# Designing a Minibinder for a PbsX Family Transcriptional Regulator

The target is a PbsX family transcriptional regulator.

Target sequence: MSATFSVTKWDEQPVSEEMIDFPINRVQAEYELEGDLKGKAWVEYLLYYLESNKEDGHLATARITGFLHFEGQYKGKTGTFTAAEKGIFDKGSLDSPGMIIKGTGELHSLVGSYQYDFVGDNSKLILDFKDNE

Starting binder sequence: MKIRNFLDAKKAIEQLEKEGKASKEEVEKIYETFGDPEELADNPYNSLPLHFLSIPIRKIQNQ

Structure prediction before any mutation:
Amino acid sequence: MSATFSVTKWDEQPVSEEMIDFPINRVQAEYELEGDLKGKAWVEYLLYYLESNKEDGHLATARITGFLHFEGQYKGKTGTFTAAEKGIFDKGSLDSPGMIIKGTGELHSLVGSYQYDFVGDNSKLILDFKDNE
Amino acid sequence: MKIRNFLDAKKAIEQLEKEGKASKEEVEKIYETFGDPEELADNPYNSLPLHFLSIPIRKIQNQ
Repeated sequence: MSATFSVTKWDEQPVSEEMIDFPINRVQAEYELEGDLKGKAWVEYLLYYLESNKEDGHLATARITGFLHFEGQYKGKTGTFTAAEKGIFDKGSLDSPGMIIKGTGELHSLVGSYQYDFVGDNSKLILDFKDNE
Repeated sequence: MKIRNFLDAKKAIEQLEKEGKASKEEVEKIYETFGDPEELADNPYNSLPLHFLSIPIRKIQNQ
């Protein structure tokens, strides 16, 4: 099971300019999803950058934590879910699996996880969901 | 074109518009989504938006 997503908003700002050796950015982003998930997601992240490189951004490393909130359809069932994400952005790869905390509507029994996977020119979520109806 | 930084991303967007591969509307949507690449380049910690910014650019390059 999978869904592709495209970023429709990415707002990333420092949370404090006074922190020494501990740069954290706050991200507020929005995605549109197609596939086994159809709808919109809103994300709230904190990123702690361990390394950066102005000349080649692929050399950067950050820890990421936050939440994703989805609204739309999972395989034709309508509702929402919220997931917790925790992981790493490292050298162009995002390894930040999401774990479902709570679903609503027809998704109220939805549990499981997802992972990010970048294939060609698309960003994907690889889903490992269970719906106990 | 390989996009390693925000200067590369800006050059790529400008080239796609010049070649007629990206419309004004597509370019404006990229900037609306991510902001101005020159402003993003001033912050050394903007690596994740570079990654996501690069995706729509590569999609247009490969049409």

No experiment stands behind the structures or binding outcomes described here; all are computed predictions.

## 1. A41E

The first template, the design against which a variant is compared, is the starting binder. A41->E replaces an alanine in its helix 3 that only grazes target K54.

Looking at A41->E, the predicted binding verdict is unfavorable, and the template stays. The variant cannot be placed reliably on the target, so its contacts offer no explanation.

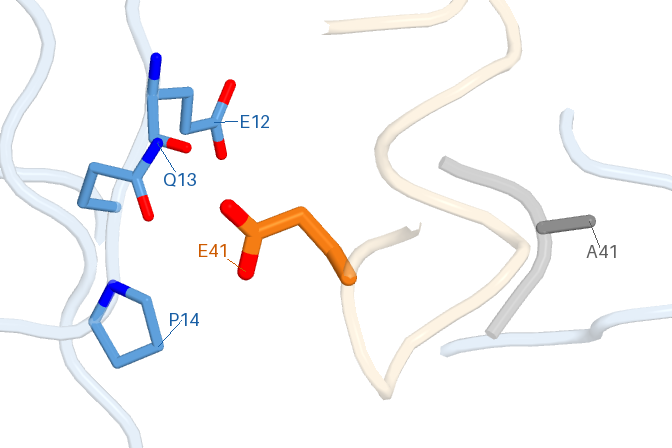
A41->E, laid onto the template's pose near target E12, Q13 and P14, with the old side chain gray, the new one orange and target residues blue. In every panel, a dashed line is a polar contact in that particular model; the text counts only contacts that most of the models share.

## 2. P49R

P49->R replaces a proline in binder helix 4 that rests against target W10 and E12.

Predicted affinity for the P49->R variant goes up sharply, and it becomes the template. Arginine keeps the contact with target W10 and forms backbone-mediated hydrogen bonds with target E12. The backbones of binder S47 and L48 now bond to target Y49, and binder F52 reaches target L94, although binder P44 and L50 lose their links to target S52 and G57, respectively. Unlike proline, arginine has a backbone NH and a long hydrogen-bonding side chain, which may help this segment settle against the target.

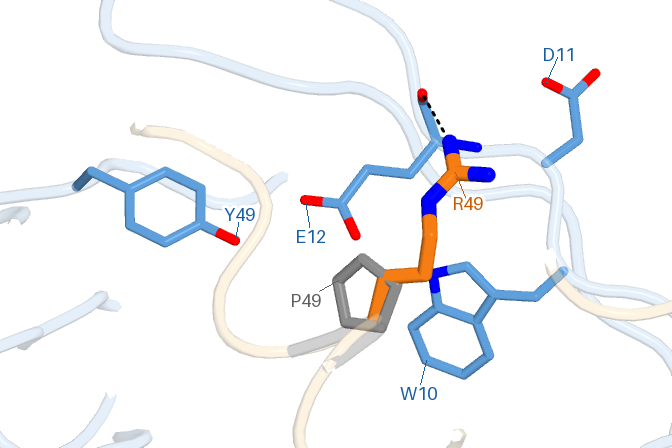
P49->R beside target W10, D11, E12 and Y49.

## 3. P44E

P44->E places an acid in the binder loop before helix 4, where proline lies against target K54.

Taken on its own, P44->E appears to disfavor predicted binding strongly, and it is dropped. No dependable bound arrangement emerges. Proline may help hold the loop in shape, and a nearby lysine evidently does not guarantee that glutamate will help.

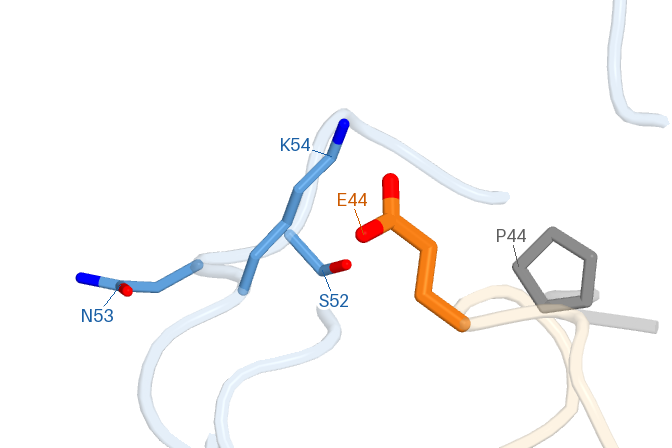
P44->E near target S52, N53 and K54.

## 4. L48I

L48->I alters a helix 4 residue that sits among target W10, L47, F89 and L94 while its backbone hydrogen-bonds to target Y49.

Looking at L48->I, the computed verdict is unfavorable, so leucine stays. Isoleucine retains target W10, L47 and F89 and adds I64, but loses L94 and the bond to Y49. A new hydrogen bond from binder Y45 to target D21 does not compensate. This hydrophobic site seems sensitive to shape, and branching next to the backbone probably fits it less well.

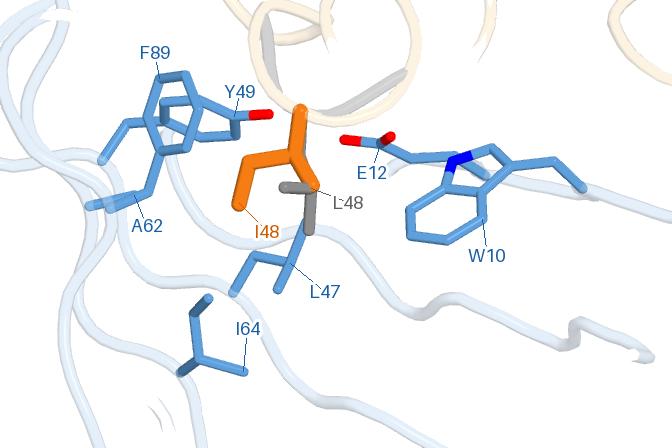
L48->I among target W10, L47, Y49, I64 and F89.

## 5. H51F

H51->F exchanges one ring for another in binder helix 4, where histidine contacts target F89 and F118.

Predicted affinity for the H51->F variant goes up, and the substitution joins the template. Phenylalanine keeps those aromatic partners and also reaches target G92 and L94. A larger, nonpolar ring likely suits this greasy patch better than histidine, whose nitrogens are costly to bury without hydrogen-bond partners.

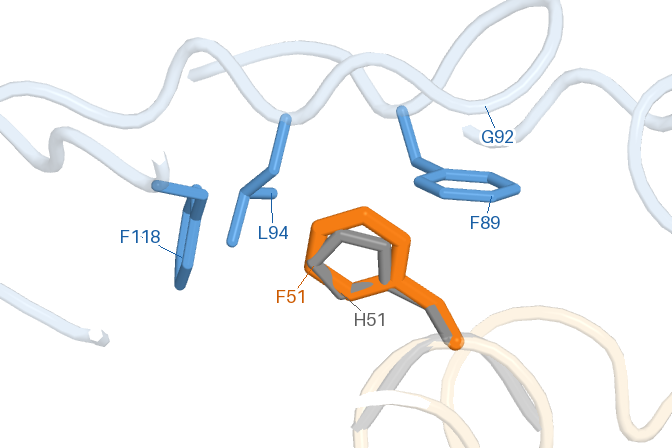
H51->F with target F89, G92, L94 and F118.

## 6. R58K

R58->K preserves the positive charge of a helix 4 residue that forms a salt bridge with target D121.

Taken on its own, R58->K appears to be binding-neutral in the prediction, and the template keeps arginine. Lysine makes only glancing contact with target D121. The salt bridge may contribute little, as is common where water competes for charged groups.

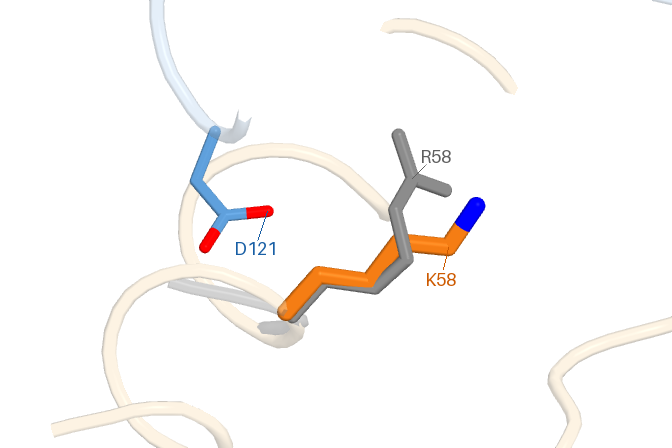
R58->K next to target D121.

## 7. T33E + I55P

T33->E + I55->P changes two binder helices. In helix 2, T33 lies along target V7, T8 and K9 and shares a main-chain hydrogen bond with target W10. In helix 4, I55 touches target F118 and D121.

Looking at this pair, the predicted verdict is strongly unfavorable, and neither substitution is kept. The binder's position on the target becomes uncertain. Glutamate could crowd the close backbone pairing, and proline could disrupt helix 4, but their effects cannot be separated.

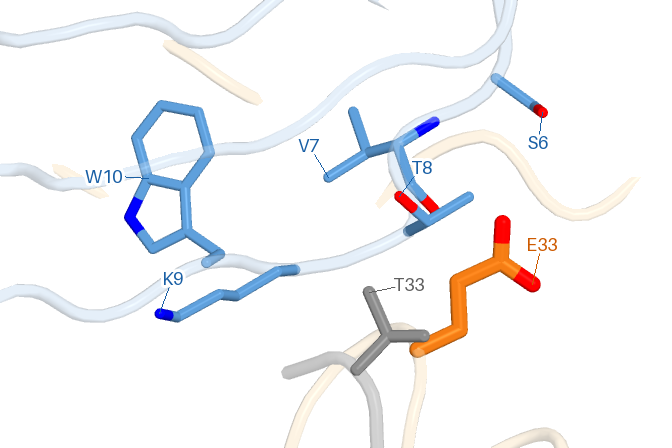
T33->E, laid onto the template's pose along target S6, V7, T8, K9 and W10.

## 8. L50D

L50->D puts a short acid into binder helix 4. In the current template, this leucine again leans on target G57.

Predicted affinity for the L50->D variant goes down steeply, so leucine remains. Aspartate finds no lasting partner, and its neighbors suffer too: binder P44 leaves target K54, binder L48 leaves target L94, and binder R49 loses its bond to the backbone of target E12. The spread of these losses suggests that leucine helps position the whole segment.

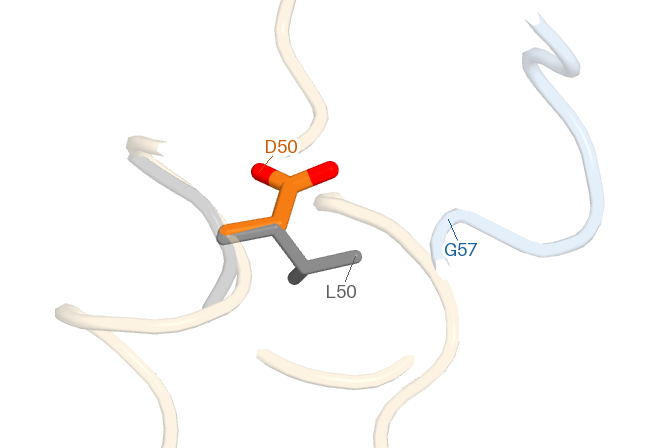
L50->D near target G57.

## 9. L48E

L48->E introduces a charge where the binder's leucine now nestles among target W10, Y45, L47, F89 and L94, with its backbone bonded to target Y49.

Taken on its own, L48->E appears to disfavor modelled binding heavily, and it is discarded. Glutamate keeps the backbone bond and still meets target W10 and L47, but loses the rest of the cluster. Burying a carboxylate here is probably expensive. Together with L48->I, this suggests that both nonpolar character and shape matter.

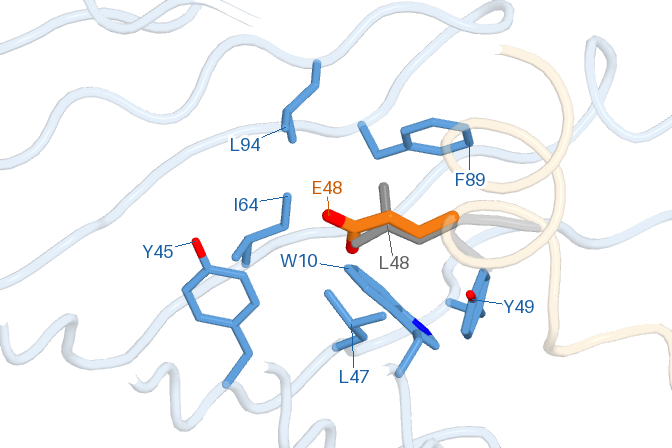
L48->E among target W10, Y45, L47, Y49, F89 and L94.

## 10. N46G + S54A

N46->G + S54->A trims two binder side chains. N46, in the loop, brushes target E12 and Y49, while S54, in helix 4, has no consistent target contact.

Looking at the combination, the computed verdict is favorable, and both substitutions enter the template. Glycine only skims target Y49, and alanine remains unengaged. Elsewhere, binder S47 gains contact with target G57 and F89, and binder N5 with target E55, while binder P44 eases away from target K54. Glycine may relax the turn and alanine may stabilize the helix, but neither can be credited alone.

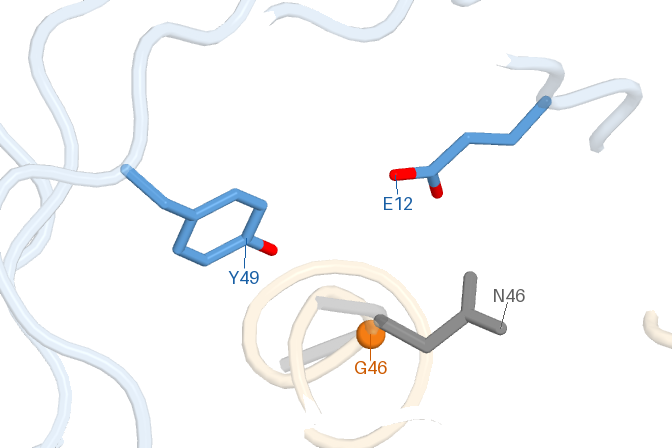
N46->G beside target E12 and Y49.

## 11. R58H

R58->H puts a shorter, mostly uncharged side chain in place of the binder arginine that pairs with target D121.

Predicted affinity for the R58->H variant stays about the same, and the template is unchanged. Histidine loses the salt bridge and scarcely reaches target D121. As with lysine, the result suggests that this ion pair is dispensable.

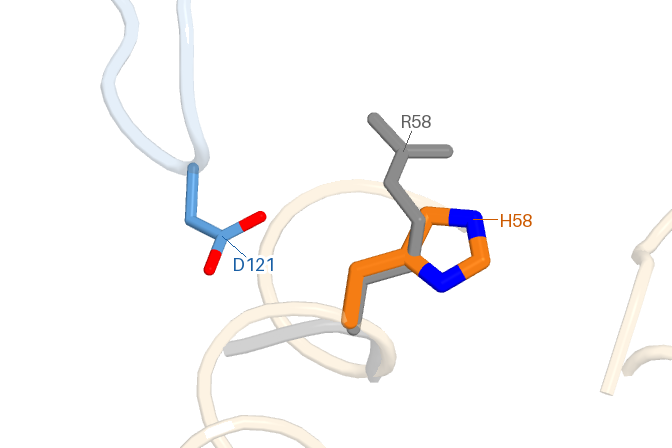
R58->H next to target D121.

## 12. P44T + F51Y

P44->T + F51->Y alters the binder's loop proline, which lightly touches target S52, N53 and K54, and the helix 4 ring seated against target F89, G92 and F118.

Taken together, these substitutions appear to disfavor predicted binding, and neither is carried forward. Threonine settles against target S52, while tyrosine keeps the ring's partners and adds target L94, so the contacts do not explain the decline. A looser loop or a hydroxyl in nonpolar surroundings could be responsible.

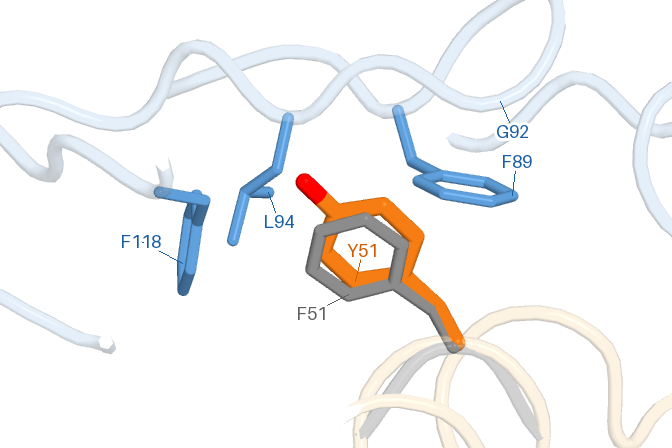
F51->Y with target F89, G92, L94 and F118.

## 13. Y45I

Y45->I removes an aromatic ring from the binder loop. The tyrosine lies against target P23, Y49 and S52, and its backbone hydrogen-bonds to target N25.

Looking at Y45->I, the predicted verdict is strongly unfavorable, and tyrosine stays. Isoleucine gives up all those partners and meets target E12 and P14 instead. The salt bridge between binder D42 and target K54 also disappears. The broad ring probably anchors the loop in a way that a compact, branched side chain cannot.

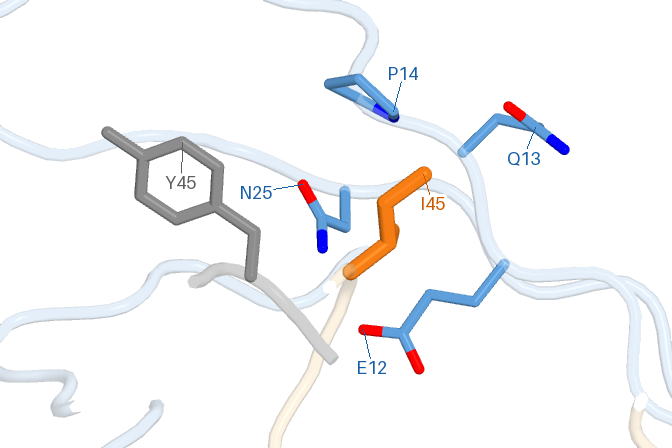
Y45->I, with the old binder laid onto the new pose, near target E12, Q13, P14 and N25.

## 14. K59N

K59->N shortens and neutralizes a residue late in binder helix 4 that contacts target D121 and hydrogen-bonds to target N122.

Predicted affinity for the K59->N variant is essentially unchanged, so lysine is retained. Asparagine bonds to the backbone of target D121. Binder I55 gains contact with that aspartate, while binder N62 loses its hydrogen bond to it. These small exchanges may simply cancel.

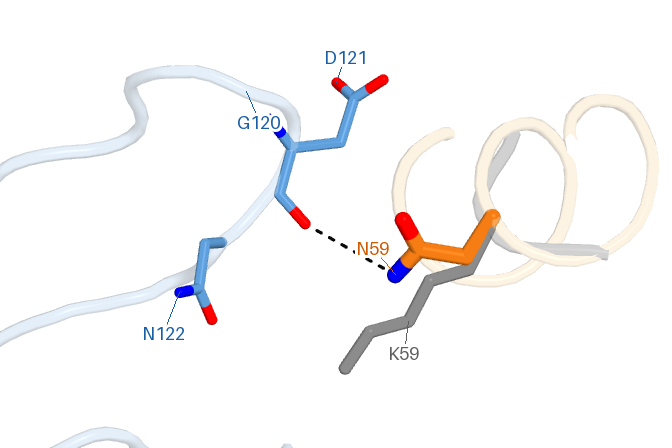
K59->N near target G120, D121 and N122.

## 15. K59L

K59->L makes the same binder position nonpolar, removing the lysine that touches target D121 and bonds to target N122.

Taken on its own, K59->L appears neutral for computed binding and is not adopted. Leucine still rests on target D121 but loses the bond to N122, and binder I55 and N62 respond as they do with asparagine. Since charged, polar and nonpolar residues fare alike, this position seems permissive.

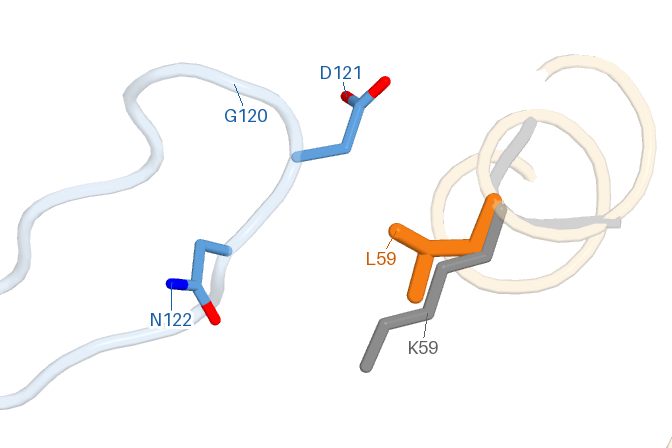
K59->L near target G120, D121 and N122.

## 16. P44L + R49F

P44->L + R49->F brings two large nonpolar side chains into the binder. In the template, P44 grazes target S52, N53 and K54, and R49 lies against target W10, no longer showing its earlier bonds to target E12.

Looking at this pair, the modelled verdict is unfavorable, and the template stands. Leucine hardly meets target K54, whereas phenylalanine contacts target W10 and E12 and bonds to E12 through its backbone. The contacts give no clear reason for the loss, and either substitution could cause it.

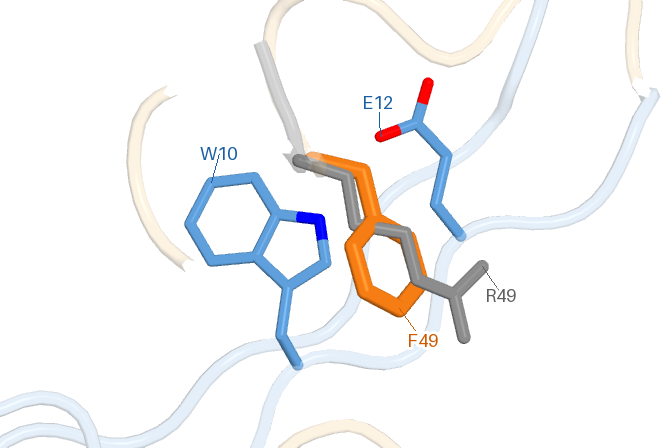
R49->F beside target W10 and E12.

## 17. F52M

F52->M puts a flexible chain in place of a helix 4 ring surrounded by target F5, V7, W10, L94 and F118.

Predicted affinity for the F52->M variant stays about the same, and phenylalanine remains in the template. Methionine holds on to target W10 and F118 but loses the others. Those aromatic partners may matter most here, though the contacts alone would suggest a decline.

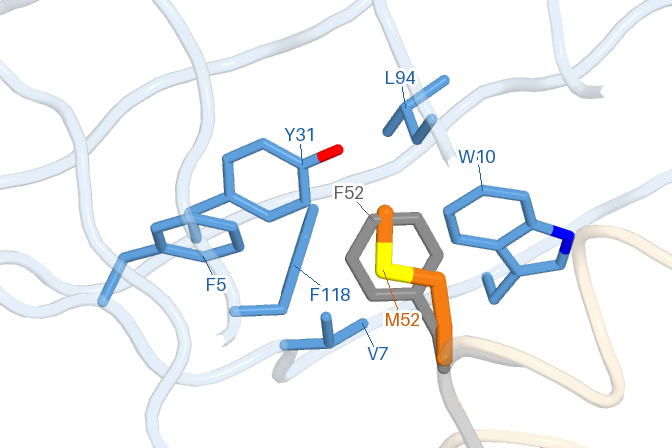
F52->M among target F5, V7, W10, Y31, L94 and F118.

## What this target wants from a binder

The best design overall is design 10, carrying N46->G + P49->R + H51->F + S54->A. It is predicted to bind far better than the starting binder, and its interface is modelled with confidence.

Final binder sequence: MKIRNFLDAKKAIEQLEKEGKASKEEVEKIYETFGDPEELADNPYGSLRLFFLAIPIRKIQNQ

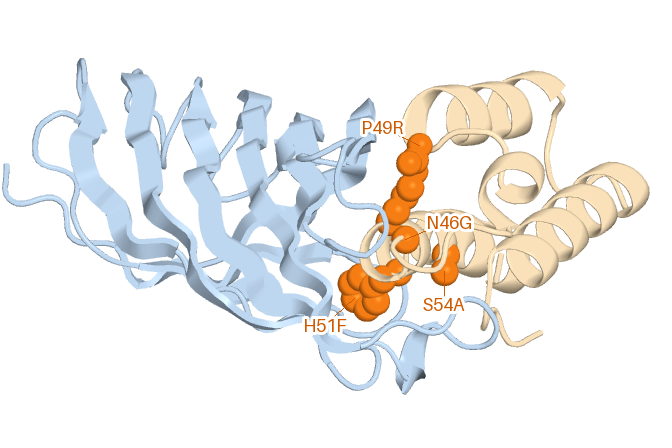
The final complex, with the target pale blue, the binder pale orange and side chains that differ from the start as orange spheres.

The predictions favor a nonpolar face on binder helix 4, set against target W10, L47, F89, L94 and F118. On that face, they prefer leucine to isoleucine or glutamate at 48 and phenylalanine to histidine at 51, and accept phenylalanine or methionine at 52. Alongside it, they strongly prefer arginine to proline at 49 and leucine to aspartate at 50.

In the preceding binder loop, they favor tyrosine at 45, and glycine at 46 when paired with alanine at 54 in the helix. Every design that replaces binder P44 fares worse, although only glutamate is tested alone. Main-chain hydrogen bonds from binder R4 to target G57 and from binder T33 to target W10 appear in both the starting and final interfaces. Binder positions 58 and 59, near target D121, tolerate every substitution tried without benefiting.

The predictions argue against acids at binder positions 44, 48 and 50, against trading the ring at 45 for isoleucine, and against the combination T33->E + I55->P.